Side-chain edits in a minibinder against a bacterial MoaD/ThiS family protein

The target was a bacterial MoaD/ThiS family protein.

Target sequence: MATIRIPTPLRPYTNGRSDLTVSGGTIGQVLDNLVQQYPALRAHIFNENGELRPFVNLFIGEDNINDLQGTHTPVKEEDRILLIPSIAGG

Starting binder sequence: PSVKEIIREALYEIKSKVKVESKESGEEDLETFRKIKSKYYDKMKKLGMSDKNLSLFNFHMDTLDDILEIAIAEGLNFEKFVDAMLQ

Predicted structure:
Amino acid sequence: MATIRIPTPLRPYTNGRSDLTVSGGTIGQVLDNLVQQYPALRAHIFNENGELRPFVNLFIGEDNINDLQGTHTPVKEEDRILLIPSIAGG
Amino acid sequence: PSVKEIIREALYEIKSKVKVESKESGEEDLETFRKIKSKYYDKMKKLGMSDKNLSLFNFHMDTLDDILEIAIAEGLNFEKFVDAMLQ
């Protein structure tokens, strides 16, 4: 189980929670489980085709998953995942 | 100027002035960040920008405030996160 930090502006969609413990062996699995638990987050993370939105950045610690294995990046117990929307996505 | 241009200007200034070199400088880093946020927010108000534009600015600044607090607490490279927002 990993911890994902929800940025302040998205916390209305997670019942006000900033840190969520979510199961999954990869980033993709963690995100799928996250939006299953909090369906209102889906449109903020995935496009209509079920693909990760451009300009939604995901970090494990200080490593962007785009520099790793993308959504196939393995997730370890006690990993902290950060979700960071870029300004280009507006 | 557009709201995105103002956010970009603010992010470049934050990147330049908020270095997060140690946990001991964390209060100074937070103070510097919040002064920059306030400066650009006031600039937007003086330009008469809409409430929608002010809210978009705060969306990104509040996200970055959270990240700054984490970077200070955990010793992370803050610049990497600012660069990601600038994409």

All structures and binding effects described here were predicted by computation, and none is an experimental result.

Trial 1 changed the starting binder's Asp66 to Leu and Gln87 to Glu, and the pair was computed to be unfavorable. Asp66, in helix 3, had formed a salt bridge with the target's Arg11, whereas leucine only grazed the target's Ile6, Thr8 and Ser18. The binder's terminal residue 87 made marginal contact in either form. The lost charge pair was the likelier cause, and the starting design remained the template.

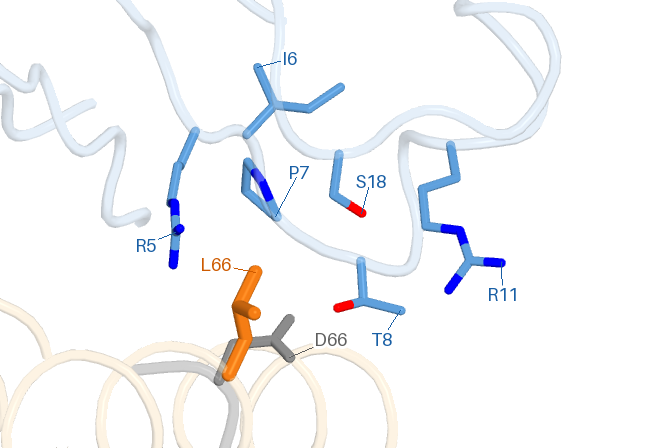
Binder edit Asp66 to Leu near target Arg5, Thr8 and Arg11, with the old side chain in gray, the new one in orange and target residues in blue. Throughout, dashed lines are the polar contacts of just the one model drawn; the text counts only contacts that most of the models share.

Trial 2 combined Phe59 to Tyr with Asn77 to Asp and was predicted to stabilize the complex. In helix 3, tyrosine kept the packing against the target's Pro9 and Pro85 and also reached its Leu10. The binder's Thr63, Ile67 and Met85 gained packing as well. Asp77, in a loop, brought a negative charge near the target's Glu62, so tyrosine seemed the more plausible source of the gain. Both edits entered the template.

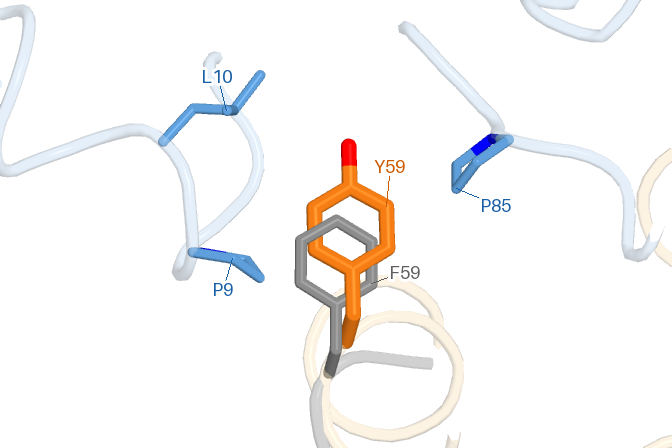
Binder edit Phe59 to Tyr beside target Pro9, Leu10 and Pro85.

Trial 3, Asp66 to Gln with Leu76 to Arg, was strongly disfavored by the calculation. In the template, Asp66 formed salt bridges with both Arg5 and Arg11 of the target. Glutamine packed against that Arg5 and hydrogen-bonded to the target's Thr8, but had no charge to offer. In the binder's loop, Arg76 gave up leucine's contact with the target's Glu62 and placed a positive charge near its Arg80. Either electrostatic change could have been costly, and neither edit was kept.

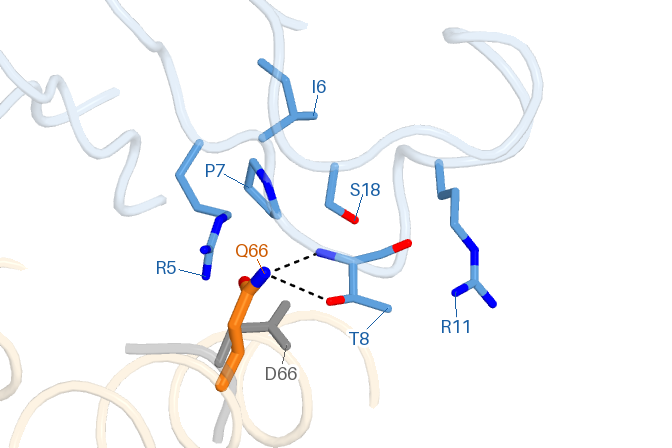
Binder edit Asp66 to Gln among target Arg5, Thr8 and Arg11.

In trial 4, Thr63 to Tyr and Met85 to Phe gave a design that was inferior by the score. Tyr63, in helix 3, packed along the target's residues 5 to 7 and hydrogen-bonded to the backbone of its Arg5 and Leu83. Phe85, in helix 4, preserved a backbone hydrogen bond with the target's Ile87. However, both positions lost contact with the target's Pro85, and the binder's His60 lost a hydrogen bond to the backbone of target Ser86. These losses may have outweighed the new bonds, and the pair was discarded.

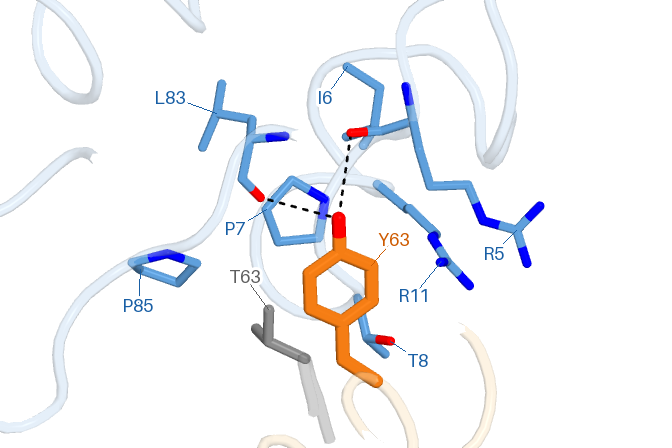
Binder edit Thr63 to Tyr near target Arg5, Pro7, Leu83 and Pro85.

Trial 5 changed Ile70 to Val and Asp77 to Asn, with essentially no effect on predicted binding. Valine, in helix 3, still packed against the target's Arg5 and added its Leu82, while asparagine removed the like charge near its Glu62. The binder's Thr63 and Met85 lost contact with target Pro85. The template stayed as it was, and the result supported the inference that Tyr59 had mattered more than Asp77 in trial 2.

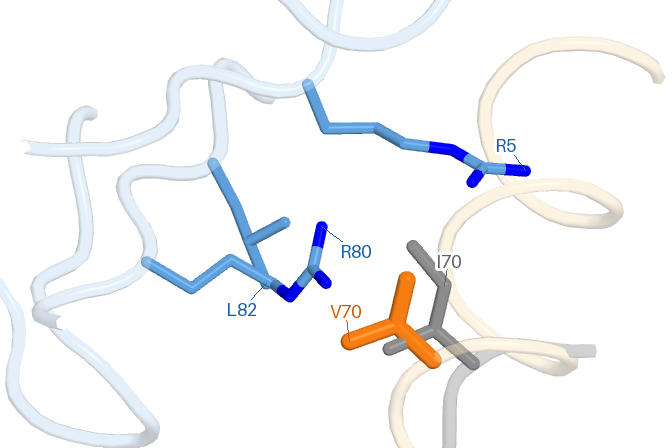
Binder edit Ile70 to Val beside target Arg5, Arg80 and Leu82.

Trial 6 made the single edit Tyr59 to Trp, which was predicted to diminish binding. Tryptophan retained the target's Pro9 and Pro85 but lost its Leu10, and the neighboring binder residue His60 lost its hydrogen bond to the backbone of target Ser86. The broader ring apparently fitted this site less well, so tyrosine stayed.

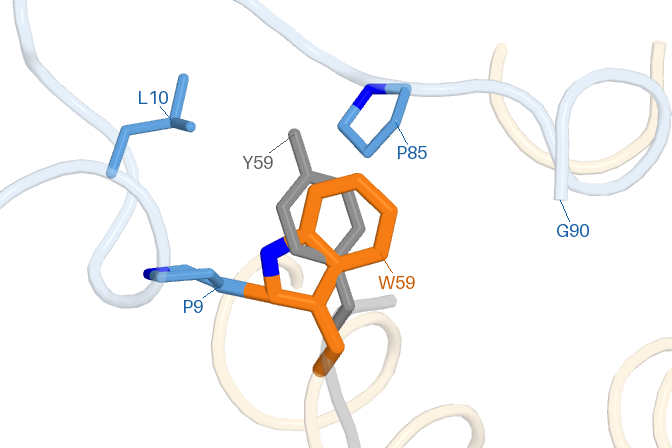
Binder edit Tyr59 to Trp near target Pro9, Leu10 and Pro85.

Trial 7 paired Glu74 with an edit to Asp and Gln87 with an edit to Asn, and the two shorter side chains were computed to be neutral. Asp74, in helix 3, maintained the salt bridge with the target's Arg80, suggesting that either acid could serve there. Asn87 made a hydrogen bond through its backbone to the target's Ser86 without evident benefit. The edits were not adopted.

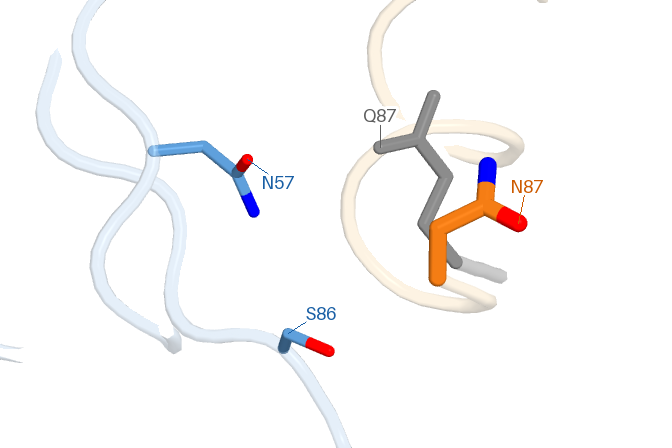
Binder edit Gln87 to Asn near target Asn57 and Ser86.

Trial 8, Arg8 to Gln, was level with the template by the score. Both side chains packed against the target's Ile87 from helix 1. A nonpolar partner has little use for a charge, which probably explained the tolerance. Arg8 was retained.

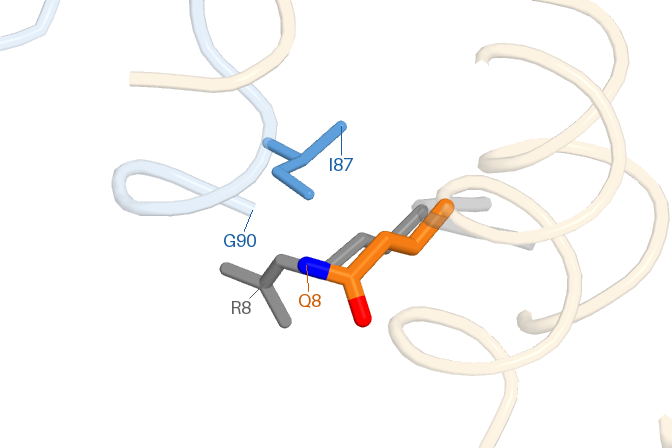
Binder edit Arg8 to Gln near target Ile87 and Gly90.

In trial 9, His60 to Tyr was favored by the calculation. From helix 3, histidine had packed against the target's Ile87 and hydrogen-bonded to the backbone of its Ser86. Tyrosine did both and extended the packing over the target's Pro85 and Ser86. The larger ring appeared to cover this stretch well enough to offset two losses, the contact of binder Ile7 with target Ile87 and the salt bridge of binder Lys80 with target Glu62. Tyr60 joined the template.

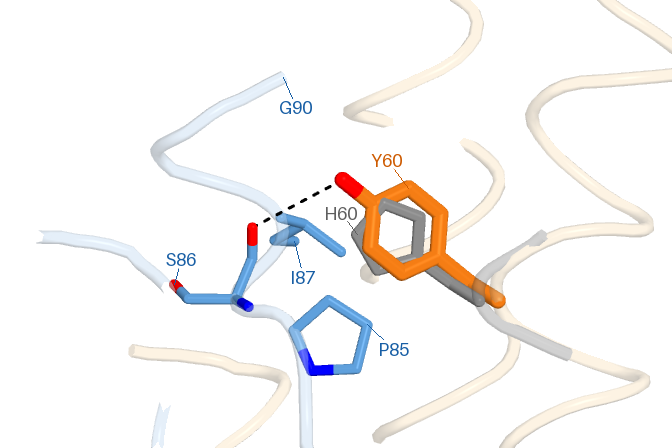
Binder edit His60 to Tyr alongside target Pro85, Ser86 and Ile87.

Trial 10 applied Gln87 to Asn alone, and predicted binding was about unchanged. In this template Gln87 made a backbone hydrogen bond to the target's Ser86, whereas asparagine only brushed that serine and the target's Ala88. Gaining this bond in trial 7 and losing it here had both made little difference, so it probably carried little weight. Gln87 stayed.

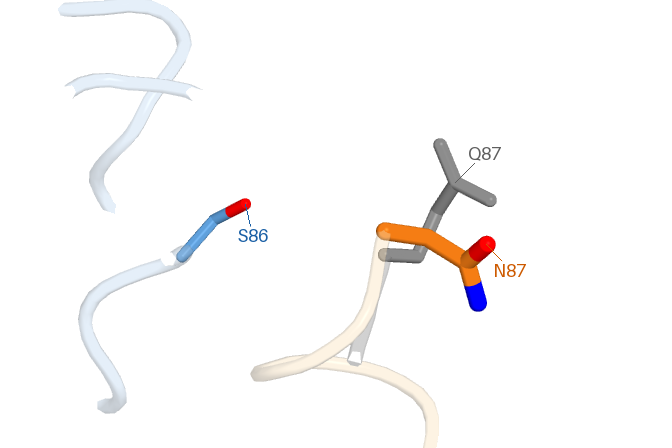
Binder edit Gln87 to Asn next to target Ser86.

Trial 11 changed Leu76 to Ile and was predicted to destabilize the complex. The loop leucine had lain only lightly against the target's Gly61, Glu62 and Leu82. Isoleucine packed against that Glu62, while the binder's Phe81 lost contact with it and the binder's Lys80 gained contacts with the target's Phe59 and Glu62 backbone. The contacts did not clearly explain the result, though branching close to the backbone may have suited the loop poorly. The edit was dropped.

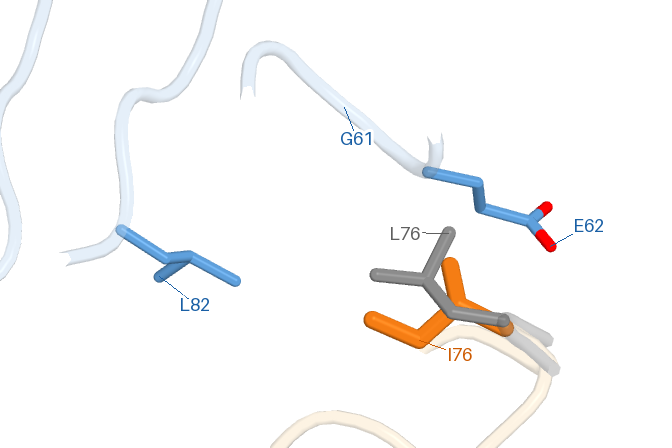
Binder edit Leu76 to Ile near target Gly61, Glu62 and Leu82.

Trial 12 introduced Phe81 to Tyr and Ala84 to Gln in helix 4, and the calculation showed no preference. Tyr81 kept the packing against the target's Phe59, Leu82 and Ile84 and exchanged contact with its Glu62 for a hydrogen bond to its Gly61 backbone. Gln84 made side-chain hydrogen bonds to the target's Asn57, Asn64 and Ser86. Polar groups must shed water to form such bonds, which may explain the lack of a net gain. The template was unchanged.

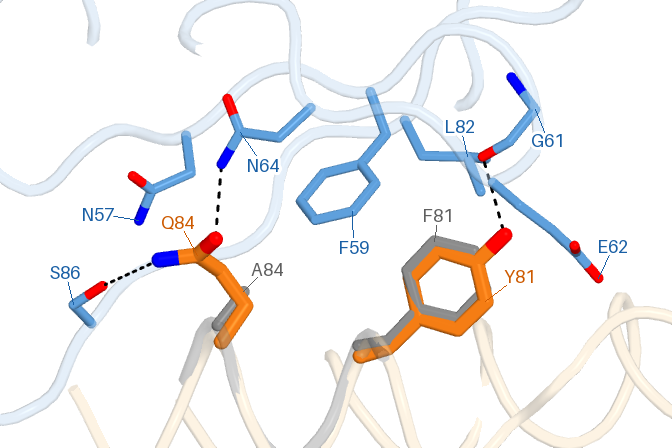
Binder edits Phe81 to Tyr and Ala84 to Gln near target Asn57, Phe59, Gly61, Asn64 and Ser86.

Trial 13, Arg8 to Phe with Tyr60 to Leu, was computed to be unfavorable. Phe8 packed against the target's Ile87, as arginine had. Leu60 kept the target's Pro85 and Ile87 but lost both the packing and the hydrogen bond at its Ser86. Given the result of trial 9, removal of the tyrosine was the likelier cause, although the edits were not separated. Neither was carried forward.

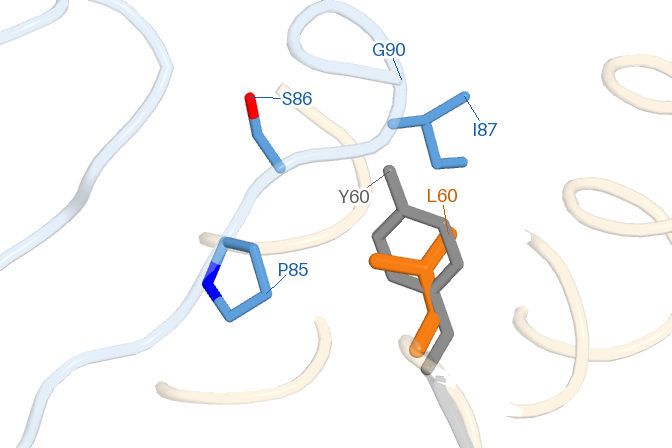
Binder edit Tyr60 to Leu alongside target Pro85, Ser86 and Ile87.

In trial 14, Lys4 to Gly and Met85 to Leu were predicted to diminish binding sharply. Glycine removed the packing between helix 1 and the target's Gly90, and it also tends to weaken helices. Leu85 still touched the target's Ile84 but lost its Pro85 and the backbone-to-backbone hydrogen bond with its Ile87. Both edits thus loosened contacts with the target's C-terminal segment. Their shares of the penalty were unknown, and both were rejected.

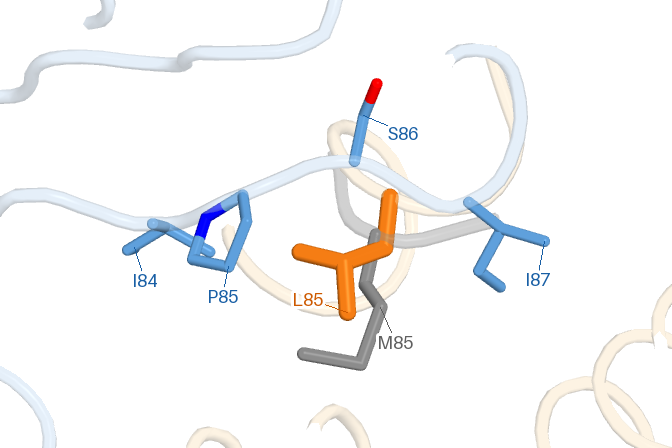
Binder edit Met85 to Leu near target Ile84, Pro85 and Ile87.

Trial 15 combined Arg8 to Gly with Phe81 to Tyr and was neither superior nor inferior by the score. Gly8 left only a faint contact with the target's Ile87, while the binder's Lys4 gained a hydrogen bond to the backbone of target Ala88. Tyr81 again preserved the hydrophobic packing and bonded to the backbone of target Gly61. Unless the effects canceled, neither the side chain at position 8 nor the added hydroxyl mattered much. The template was kept.

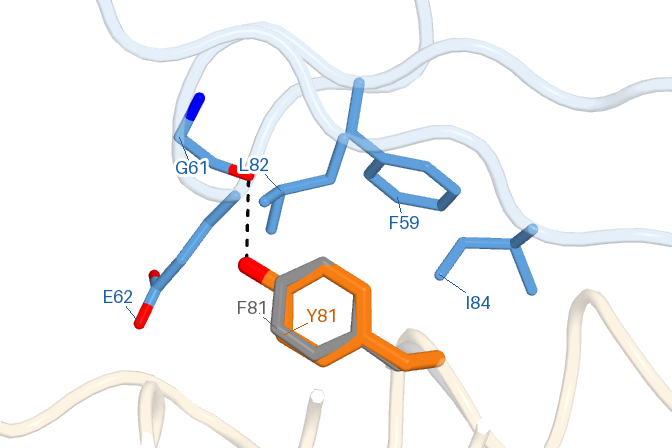
Binder edit Phe81 to Tyr among target Phe59, Gly61, Leu82 and Ile84.

Trial 16 tested Leu76 to Val, which the calculation disfavored. Like isoleucine, valine packed against the target's Glu62 while the binder's Phe81 lost contact with that residue. Two side chains of different size, both branched at the beta carbon, had now behaved alike, suggesting that shape mattered at this loop position. Leucine remained.

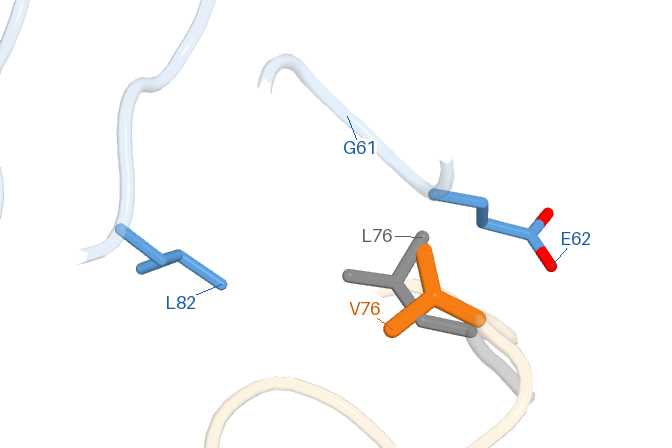
Binder edit Leu76 to Val near target Gly61, Glu62 and Leu82.

Trial 17 changed Asp62 to Ser and Thr63 to Phe in helix 3, and the pair was predicted to boost binding. Asp62 had scarcely reached the target, whereas serine packed against its Pro9. Phe63 kept threonine's contacts with the target's Pro7 and Pro85 and added its Pro9 and Ile84. Aromatic rings pack well against prolines, and unlike Tyr63 in trial 4, this one held on to target Pro85, although the accompanying edit differed. The design improved even though the binder's Tyr59 lost target Pro85 and its Tyr60 lost target Ser86. Both edits entered the template, with the credit undivided.

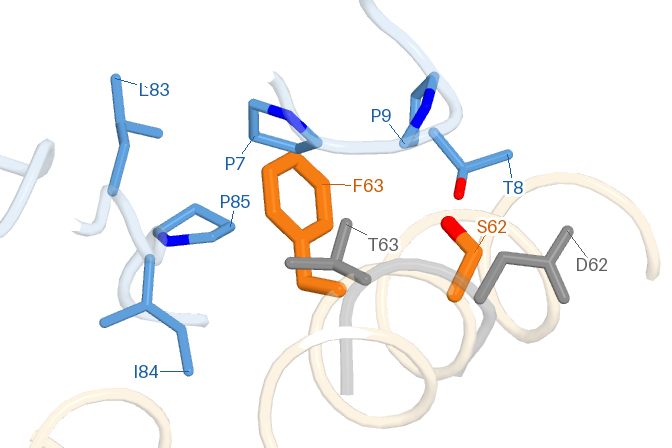
Binder edits Thr63 to Phe and Asp62 to Ser near target Pro7, Pro9, Ile84 and Pro85.

Trial 18, Ala73 to Glu, was computed to make no appreciable difference. Neither residue made a lasting contact with the target from this position in helix 3, so the added charge presumably had no partner. Ala73 stayed.

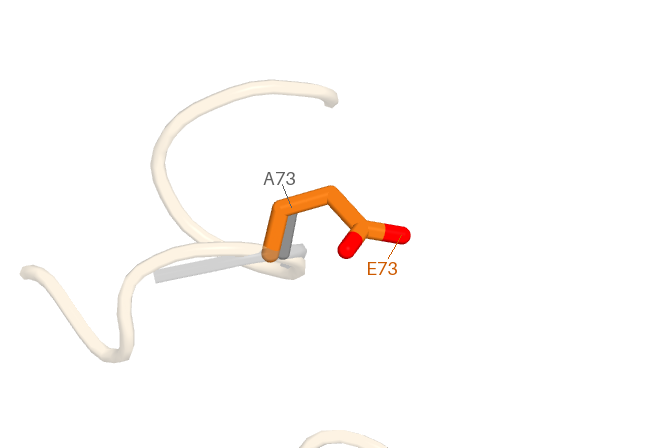
Binder edit Ala73 to Glu, with no target residue close enough to be drawn.

In trial 19, Ile67 to Ala with Ile70 to Val was superior by the score. Ala67 gave up packing against the target's Leu82, and Val70 took over that contact while retaining the target's Arg5 and Arg80. The binder's Phe63 gained contact with target Leu83, its Glu69 formed a salt bridge with target Arg5, and its Leu76 packed against target Gly61. The smaller side chains may have let helix 3 settle more snugly around Phe63. Val70 had brought no gain in trial 5, but that was in another background, so Ala67 could not be credited alone. Both edits were kept.

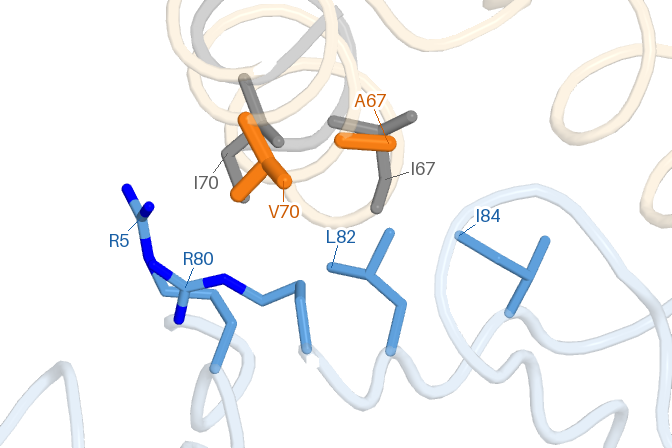
Binder edits Ile70 to Val and Ile67 to Ala near target Arg5, Arg80, Leu82 and Ile84.

This design was the best overall. It carried Tyr59, Tyr60, Ser62, Phe63, Ala67, Val70 and Asp77, was far superior to the starting design by the score, and had a confidently predicted interface.

Final binder sequence: PSVKEIIREALYEIKSKVKVESKESGEEDLETFRKIKSKYYDKMKKLGMSDKNLSLFNYYMSFLDDALEVAIAEGLDFEKFVDAMLQ

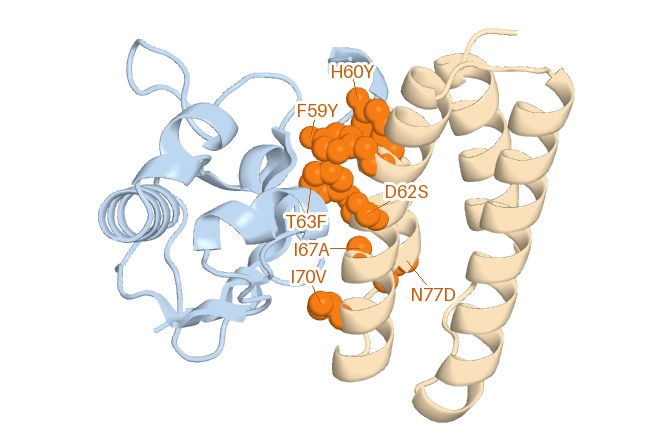
The whole final complex, with the target in pale blue, the binder in pale orange and side chains that differ from the start as orange spheres.

For this target, the predictions favored aromatic side chains over the patch formed by its Pro7, Pro9, Pro85 and Ile87. The binder supplied tyrosines at 59 and 60 and phenylalanine at 63, with a small serine at 62 and the smaller Ala67 and Val70 farther along helix 3. In helix 4, an aromatic residue at 81 covered the target's Phe59, Leu82 and Ile84, and Met85 packed against its Ile84, Pro85 and Ile87 while pairing with its backbone. Around this core, the binder's acidic residues met the target's arginines: Asp66 paired with Arg5 and Arg11, Glu69 with Arg5, and either acid at 74 with Arg80.

The predictions argued against tryptophan at binder position 59 and beta-branched residues at 76. On the less direct evidence of paired edits, they also disfavored removing the charge at 66, replacing Met85, or placing leucine at 60, arginine at 76 or glycine at 4. Edits at 8, 73 and 87 and extra hydrogen bonds from 81 and 84 offered no predicted gain. What the calculation favored was well-fitted packing on the target's prolines and nearby hydrophobic residues, bordered by complementary charges.